# Nanobody edits against Aeropyrum thioredoxin

Target, thioredoxin from Aeropyrum: MWCSDRMGETVSGSLYQVARTLKDELLKIGDIISRRSSQILVDIDNENLPKVLSQHRVAVILFTAEWCGRCILMQDILTRIASRLFRDDIVFGRVDVDRAFSLAERYGVQHIPTTLIIVEGRVVDALVGSVSEEKLLERINRELTDIEKGGKRIAEKSK

Starting nanobody, numbered sequentially rather than by an antibody scheme: QVQLVESGGGLVQAGGSLRLSCAASGSTSGIQNMGWYRQAPGKQRDFLAVIERDGSAYYADSVKGRFTISRDNAKNTAYLQMNSLKVEDTAVYYCAAGYRSSSSRGYWGQGTQVTVSS

Predicted starting complex, target first:
């Protein structure tokens, strides 16, 4: 049995204390990452929508409401995708239809959840209802690929 | 057009259990999902669990393993079984339902108090 946790005095005791400290630090890091993930989705309303769309080439916007069970699932899915796609040109947001009903009307959103993919201010895709993370990611990646093809055509034409 | 009434709240010791009920009345055939939420004083309302008409259920991480949602479609009633209750579970518990005729239409109950004493 050892009585001192001072560095290196017993190999087994020293390793045990390091392992406990690393576990504790990893748990704290996990909590921080979780909080960051819940803050990744931008809350969008009539006031900030124009700025959000002007600052980001691509917007992926979930229309939701607090009482909507399937929306909670889609919010988690969108948050996971947002945490994996660290790009400056994409914003991930949500619109609460109870607070910003006029946005739902403007975009023709009659059912929630609905996820819109907006490229350069234009709706290019709409996923009505709940969809799998894989399907939503596939649809986002498809639009990113189309943007790259369009950008190459524009660059080639200008030369 | 849909009314939701929660019942089953009360005082319980930590480690104990409670079963909440949410009875729906009125035009209930249009209800698609029913869910449970809670709000402690000075805090935002938290999602706990939701159950779809087909019985599929989803839970907040904070209550997985302790809380179970179920529904009886014939009675238009949802239930929340709460086990291993903690003092931090003290809150007003609300039922909500989503209705098929409009994506912007949800209904809320008036809430039932749950108090967990140490």
């Amino acid at each position: 049995m050892w009585c001192s946790d001072r560095m290196g005095e017993t190999v087994s005791g020293s390793l045990y204390q390091v392992a406990r400290t690393l576990k504790d630090e990893l748990l704290k890091i996990g909590d921080i990452i979780s909080r960051r993930s819940s803050q990744i989705l931008v809350d969008i309303d009539n006031e900030n929508l124009p700025k959000v769309l002007s600052q980001h080439r691509v917007a992926v916007i979930l229309f939701t409401a607090e009482w909507c069970g399937r929306c909670i699932l889609m919010q988690d899915i969108l948050t996971r995708i947002a945490s994996r796609l660290f790009r400056d040109d994409i914003v991930f947001g949500r619109v609460d239809v109870d607070r910003a009903f006029s946005l739902a009307e403007r975009y023709g959103v009659q059912h929630i959840p609905t996820t819109l993919i907006i490229v350069e201010g234009r709706v290019v895709d709409a996923l009505v209802g709940s969809v799998s993370e894989e399907k939503l990611l596939e649809r986002i990646n498809r639009e990113l690929t189309d943007i790259e093809k369009g950008g190459k055509r524009i660059a080639e034409k200008s030369k | 057009q849909v009314q939701l009434v929660e019942s089953g709240g009360g005082l319980v010791q930590a480690g104990g259990s409670l079963r909440l009920s949410c009875a729906a009345s009125g035009s209930t055939s249009g209800i698609q999902n029913m869910g449970w939420y809670r709000q402690a004083p000075g805090k935002q309302r938290d999602f706990l669990a939701v159950i779809e008409r087909d019985g599929s259920a989803y839970y907040a991480d904070s209550v997985k393993g302790r809380f179970t949602i179920s529904r009886d479609n014939a009675k238009n009633t949802a239930y929340l079984q709460m086990n291993s209750l903690k003092v931090e579970d003290t809150a007003v518990y609300y039922c909500a339902a989503g209705y098929r005729s409009s994506s912007s239409r949800g209904y809320w109950g008036q809430g039932t108090q749950v108090t967990v004493s140490s």

All structures and outcomes here are computed predictions, and binding has not been measured.

## N33E

Asn33 in the binder's CDR1 only grazes target Trp67 and Gly69. With glutamate here, the candidate is far superior to the starting design by the score and becomes the working design.

Glu33 rests against target Cys68 and hydrogen-bonds to the Gly69 backbone. Binder Tyr37, Phe47 and Arg100 gain contacts with target Gly69, Leu73 and Ile112, respectively. The longer side chain probably reaches backbone groups that asparagine cannot, helping the surrounding interface settle.

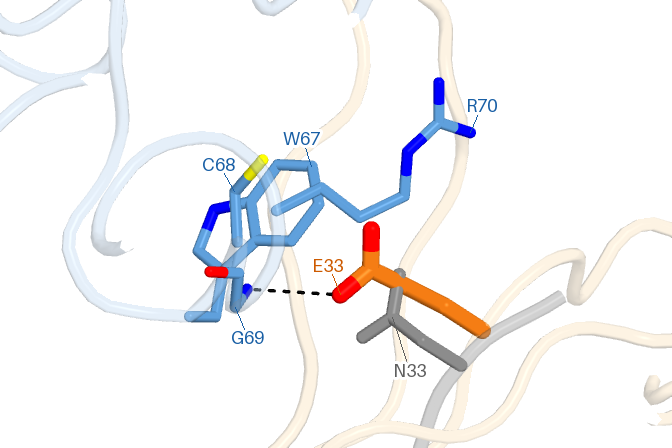
N33E beside target Trp67, Cys68, Gly69 and Arg70, with the old side chain gray, the new one orange and target residues blue. Each close-up shows one of several predicted models, with close polar atoms joined by dashes; a bond that most other predictions lack is treated as absent in the text.

## A96I

Ala96 in the binder's CDR3 lies against target Trp67. By the score, isoleucine is far inferior.

The candidate has no reliable predicted pose. A branched side chain may need more room than the tryptophan ring leaves.

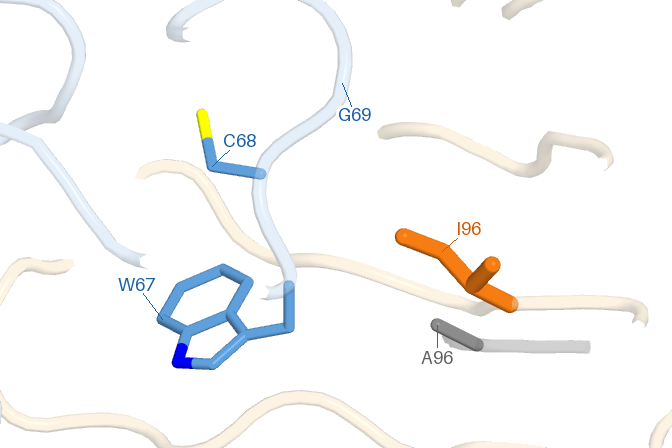
A96I with target Trp67, Cys68 and Gly69.

## E33N and Y99V

Binder Glu33 engages target Cys68 and Gly69, while Tyr99 in CDR3 brushes target Trp67. The pair is inferior by the score.

Asn33 bonds to the target's Trp67 backbone instead, and Val99 makes no lasting contact. The contacts that binder Tyr37, Phe47 and Arg100 gained with N33E disappear. This implicates the reversion, although Y99V may contribute.

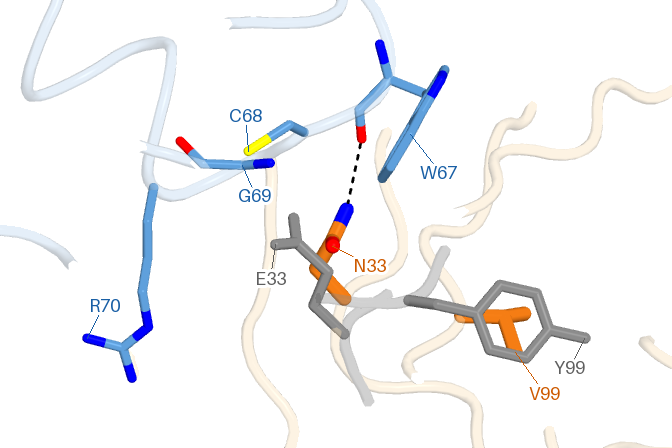
E33N and Y99V with target Trp67, Cys68, Gly69 and Arg70.

## G106V

Gly106 in the binder's CDR3 has marginal contact with target Trp67. Valine gives a candidate that is far inferior by the score.

No dependable pose emerges. The site may lack space for a side chain, or the loop may need glycine's flexibility.

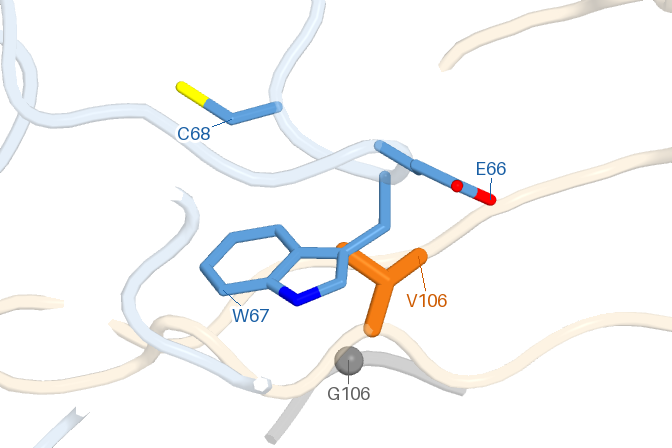
G106V laid onto the earlier design's pose, with target Glu66, Trp67 and Cys68.

## S102V

Ser102 in the binder's CDR3 touches target Val97 and Gln110, and hydrogen-bonds to the backbones of Val109 and Gln110. The valine candidate is superior by the score and is carried forward.

Val102 gives up the bond to target Val109 but keeps the main-chain bond to Gln110, nestling among Val97, Phe101, Ala104, Val109, Gln110 and His111. This largely nonpolar pocket likely suits a compact hydrophobic group more than a hydroxyl.

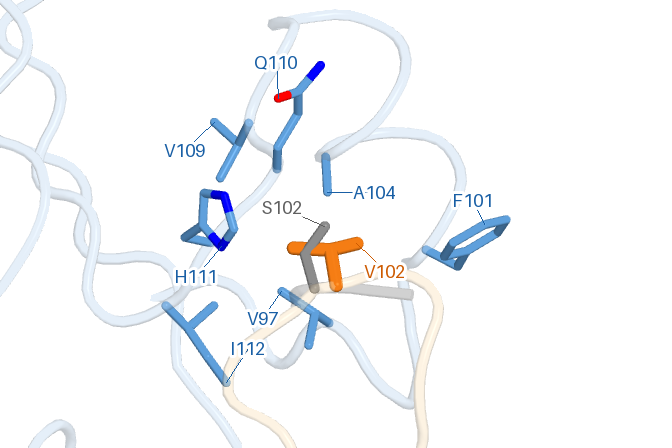
S102V with target Val97, Phe101, Ala104 and Val109 through Ile112.

## E52M

Glu52 in the binder's CDR2 forms a salt bridge with target Arg70. Methionine proves inferior by the score.

Met52 lies along the arginine but cannot pair with its charge, and binder Val50 and Tyr58 lose their contact and hydrogen bond with it, respectively. Nonpolar contact appears to be an incomplete substitute for the salt bridge.

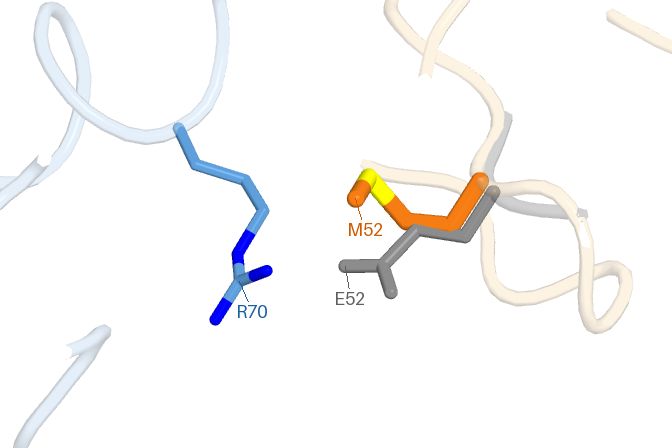
E52M with target Arg70.

## Y59Q and V102I

Tyr59 in the binder's CDR2 skims target Leu73, and binder Val102 occupies the pocket beside target Phe101. Together, the edits are far inferior by the score.

Gln59 has no persistent contact. Ile102 reaches target Ile112 but loses Ala104 and Val109, while binder Tyr37, Phe47 and Val50 also shed contacts. Isoleucine may sit less deeply in the pocket, but the effects of the two edits cannot be separated.

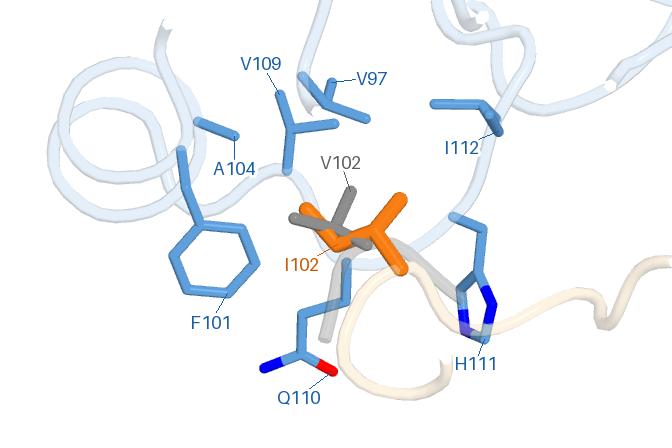
V102I with target Val97, Phe101, Ala104 and Val109 through Ile112.

## A96L

The methyl group of binder Ala96 meets target Trp67. Leucine leaves the candidate far inferior by the score.

As with isoleucine, the complex cannot be modelled with confidence. Moving the branch outward does not help, which suggests that bulk is the obstacle.

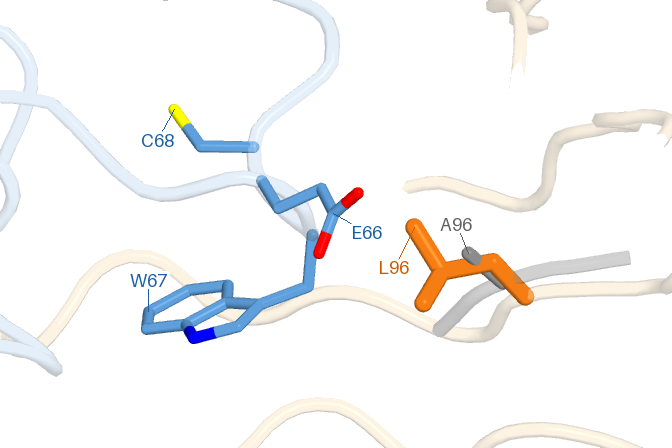
A96L with target Glu66, Trp67 and Cys68.

## G106W

Binder Gly106 sits at the edge of target Trp67. By the score, tryptophan is far inferior to glycine.

The prediction yields no trustworthy pose, and so no evidence of ring stacking. Crowding or loop strain could explain both this result and that of valine.

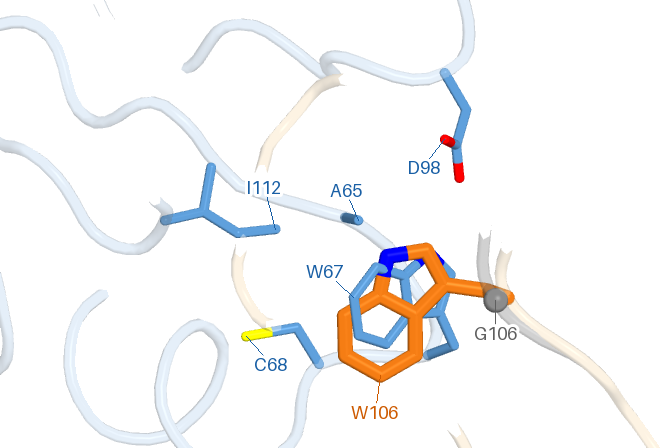
G106W laid onto the earlier design's pose, with target Ala65, Trp67, Cys68, Asp98 and Ile112.

## V102Y

Binder Val102 fills the target pocket lined by Val97, Phe101, Ala104 and Val109 through His111. The tyrosine candidate is far inferior by the score.

Tyr102 keeps the main-chain bond to target Gln110 but loses Phe101 and His111. Binder Tyr37 and Ala96 also part from target Trp67, and binder Tyr58 no longer bonds to target Arg70. The ring is probably too large and displaces the binder.

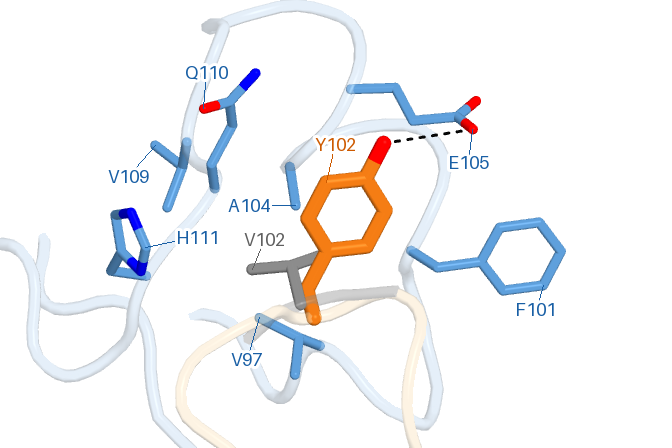
V102Y with target Val97, Phe101, Ala104, Glu105 and Val109 through His111.

## G98N

Gly98 in the binder's CDR3 makes only glancing contact with target Trp67. Asparagine is about level by the score, so glycine stays.

Asn98 leans on the tryptophan and hydrogen-bonds to its backbone, and binder Glu33 gains contact with target Arg70. However, binder Ala96 loses its contact with that same tryptophan, so the gains and the loss may cancel.

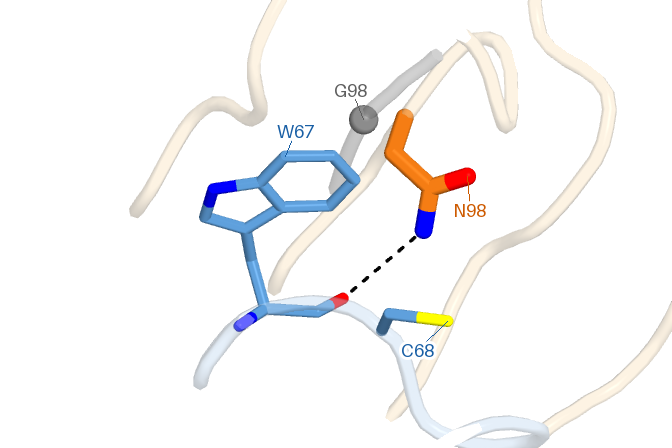
G98N with target Trp67 and Cys68.

## E52A

The carboxylate of binder Glu52 pairs with target Arg70. Trimming it to alanine makes the candidate far inferior by the score.

Ala52 hardly reaches the arginine, binder Val50 and Tyr58 lose their interactions with it, and binder Tyr37 leaves target Ile72. Methionine retained side-chain contact and cost less, suggesting that both length and charge matter.

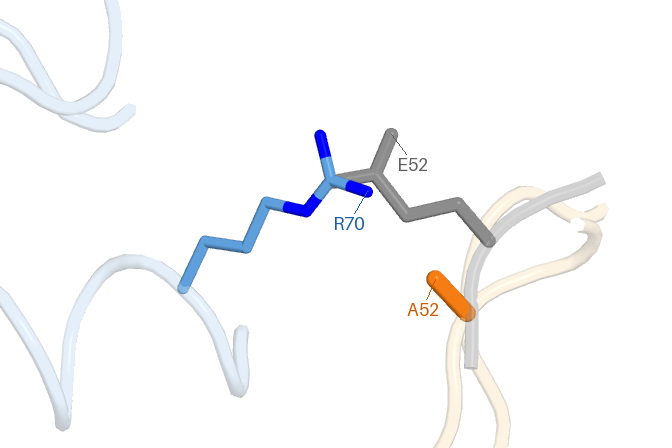
E52A with target Arg70.

## Y59F and A97E

Binder Tyr59 lightly touches target Leu73, and Ala97 in CDR3 is similarly peripheral to target Trp67. This combination is far inferior by the score.

Phe59 holds no regular contact, and Glu97 remains marginal. The contacts do not explain the result, and neither edit can be singled out.

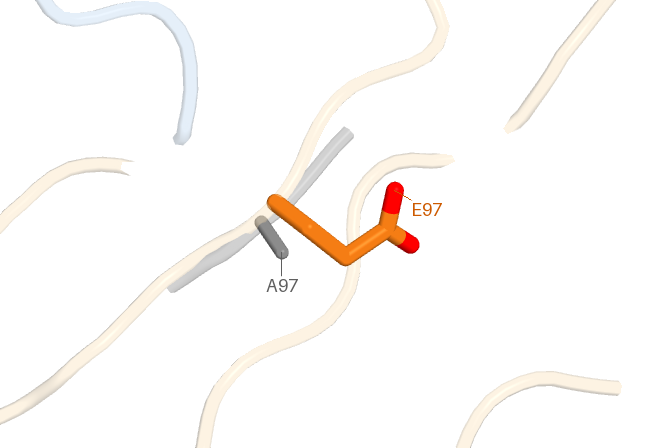
A97E, with no target residue close enough to be drawn.

## A96E and Y99N

Binder Ala96 abuts target Trp67, which binder Tyr99 only grazes. By the score, the candidate is far inferior to the working design.

Glu96 still meets the tryptophan, Asn99 has no stable contact, and binder Trp108 loses target Glu66. A larger, charged residue at 96 plausibly disturbs this tight site, although Y99N may share responsibility.

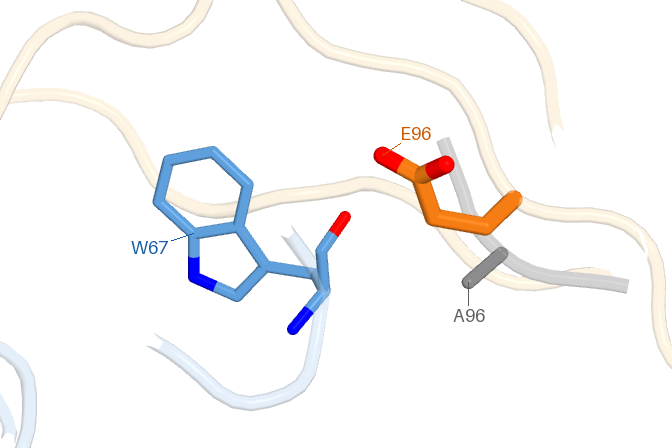
A96E with target Trp67.

## G106L

Binder Gly106 scarcely contacts target Trp67. With leucine in its place, the candidate is far inferior by the score.

Its placement on the target is again uncertain. Valine, tryptophan and leucine behave alike despite different shapes, pointing to a need for glycine's small size or backbone freedom.

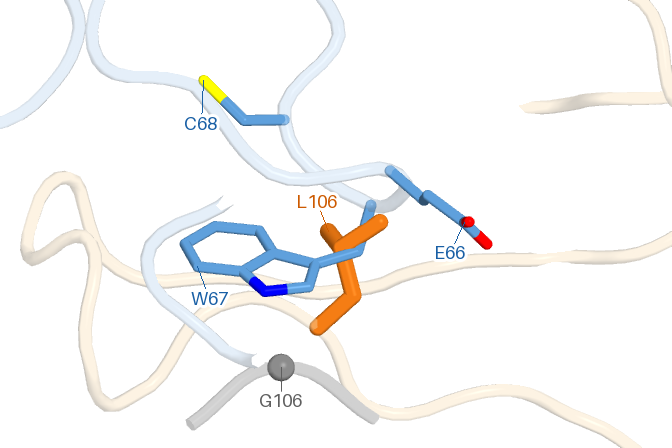
G106L laid onto the earlier design's pose, with target Glu66, Trp67 and Cys68.

## Y99K and S103R

In the binder's CDR3, Tyr99 brushes target Trp67, and Ser103 now brushes target Phe101. The pair is superior by the score, and both edits enter the working design.

Lys99 stays peripheral, whereas Arg103 lies against target Phe101 and forms a salt bridge with Glu105. Binder Arg45 gains a salt bridge to target Glu66 as binder Tyr37 loses its bond to that residue's backbone. Arginine's long chain and charged tip suit neighboring aromatic and acidic residues, but neither edit is tested alone, so the credit remains shared.

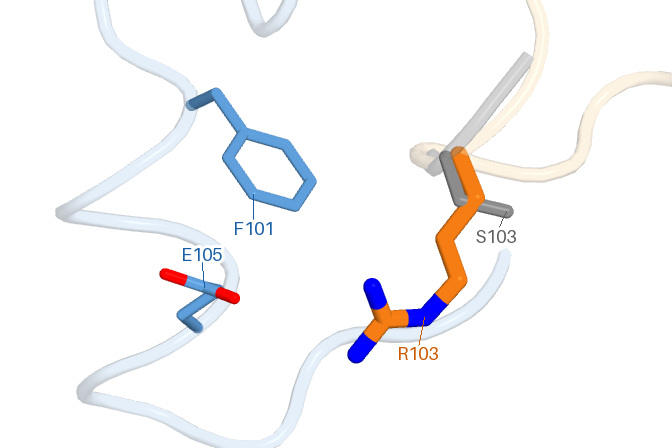
S103R with target Phe101 and Glu105.

## A97S

Binder Ala97 is on the fringe of target Trp67. Serine is essentially equivalent by the score, and alanine is retained.

Ser97 is just as marginal, so its hydroxyl apparently adds little to the interface.

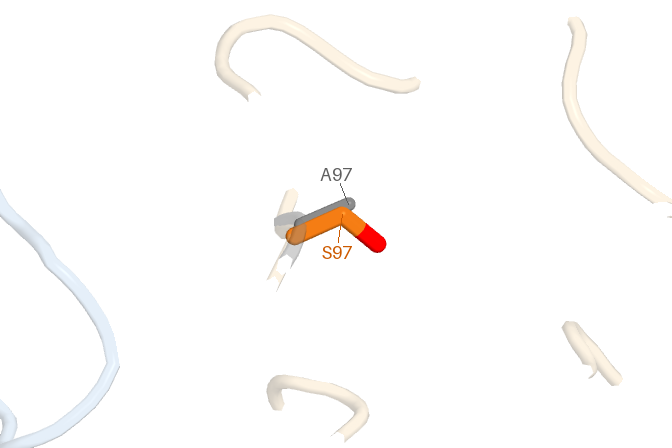
A97S, with no target residue close enough to be drawn.

## V50Q and Y58L

In the binder's CDR2, Val50 contacts target Gly69 and Arg70, while Tyr58 hydrogen-bonds to Arg70 and rests against both it and Leu73. These edits are jointly far inferior by the score.

Gln50 bonds to the backbones of target Gly69 and Arg70. Leu58 keeps the nonpolar contacts but lacks a hydroxyl, and binder Glu33 loses its hold on target Cys68 and Gly69. Glutamine may compete with the glutamate for the same backbone, though the missing tyrosine bond could also matter.

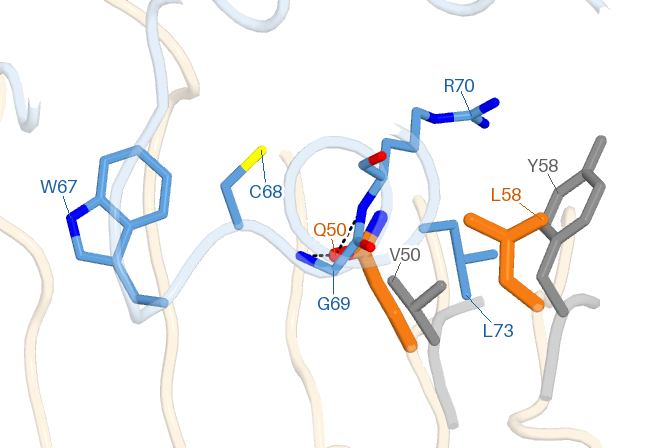
V50Q and Y58L with target Trp67 through Arg70 and Leu73.

## The resulting design

The best design carries N33E, Y99K, S102V and S103R. It is far superior to the start by the score, and its interface is predicted with confidence.

Final sequence: QVQLVESGGGLVQAGGSLRLSCAASGSTSGIQEMGWYRQAPGKQRDFLAVIERDGSAYYADSVKGRFTISRDNAKNTAYLQMNSLKVEDTAVYYCAAGKRSVRSRGYWGQGTQVTVSS

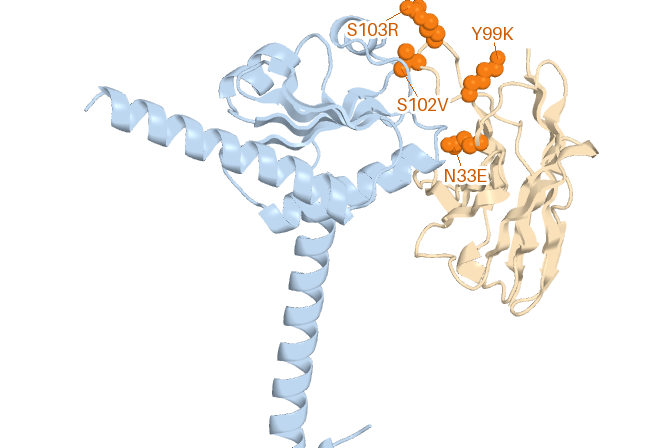
The final complex, with the target pale blue, the binder pale orange and side chains that differ from the start as orange spheres.

## What the predictions favor

Around the target's Glu66 to Leu73 stretch, the predictions favor glutamate at binder position 33 to bond with the backbone, and at 52 to pair with target Arg70. Binder Val50 and Tyr58 flank that arginine and are best retained, although they are changed only together. Framework Tyr37, Arg45, Phe47 and Trp108 also engage this stretch, but alternatives are untested.

On the neighboring surface, binder Arg100 makes a main-chain bond to target Ile112. The pocket by target Phe101 favors a compact hydrophobic residue at binder position 102, with valine preferred to serine or tyrosine. Arginine at 103, introduced alongside Lys99, complements target Phe101 and Glu105.

Near target Trp67, the predictions favor keeping binder Ala96 and Gly106. The edits to avoid are those that add bulk at these positions, put a large ring at 102, or remove the acid at 52.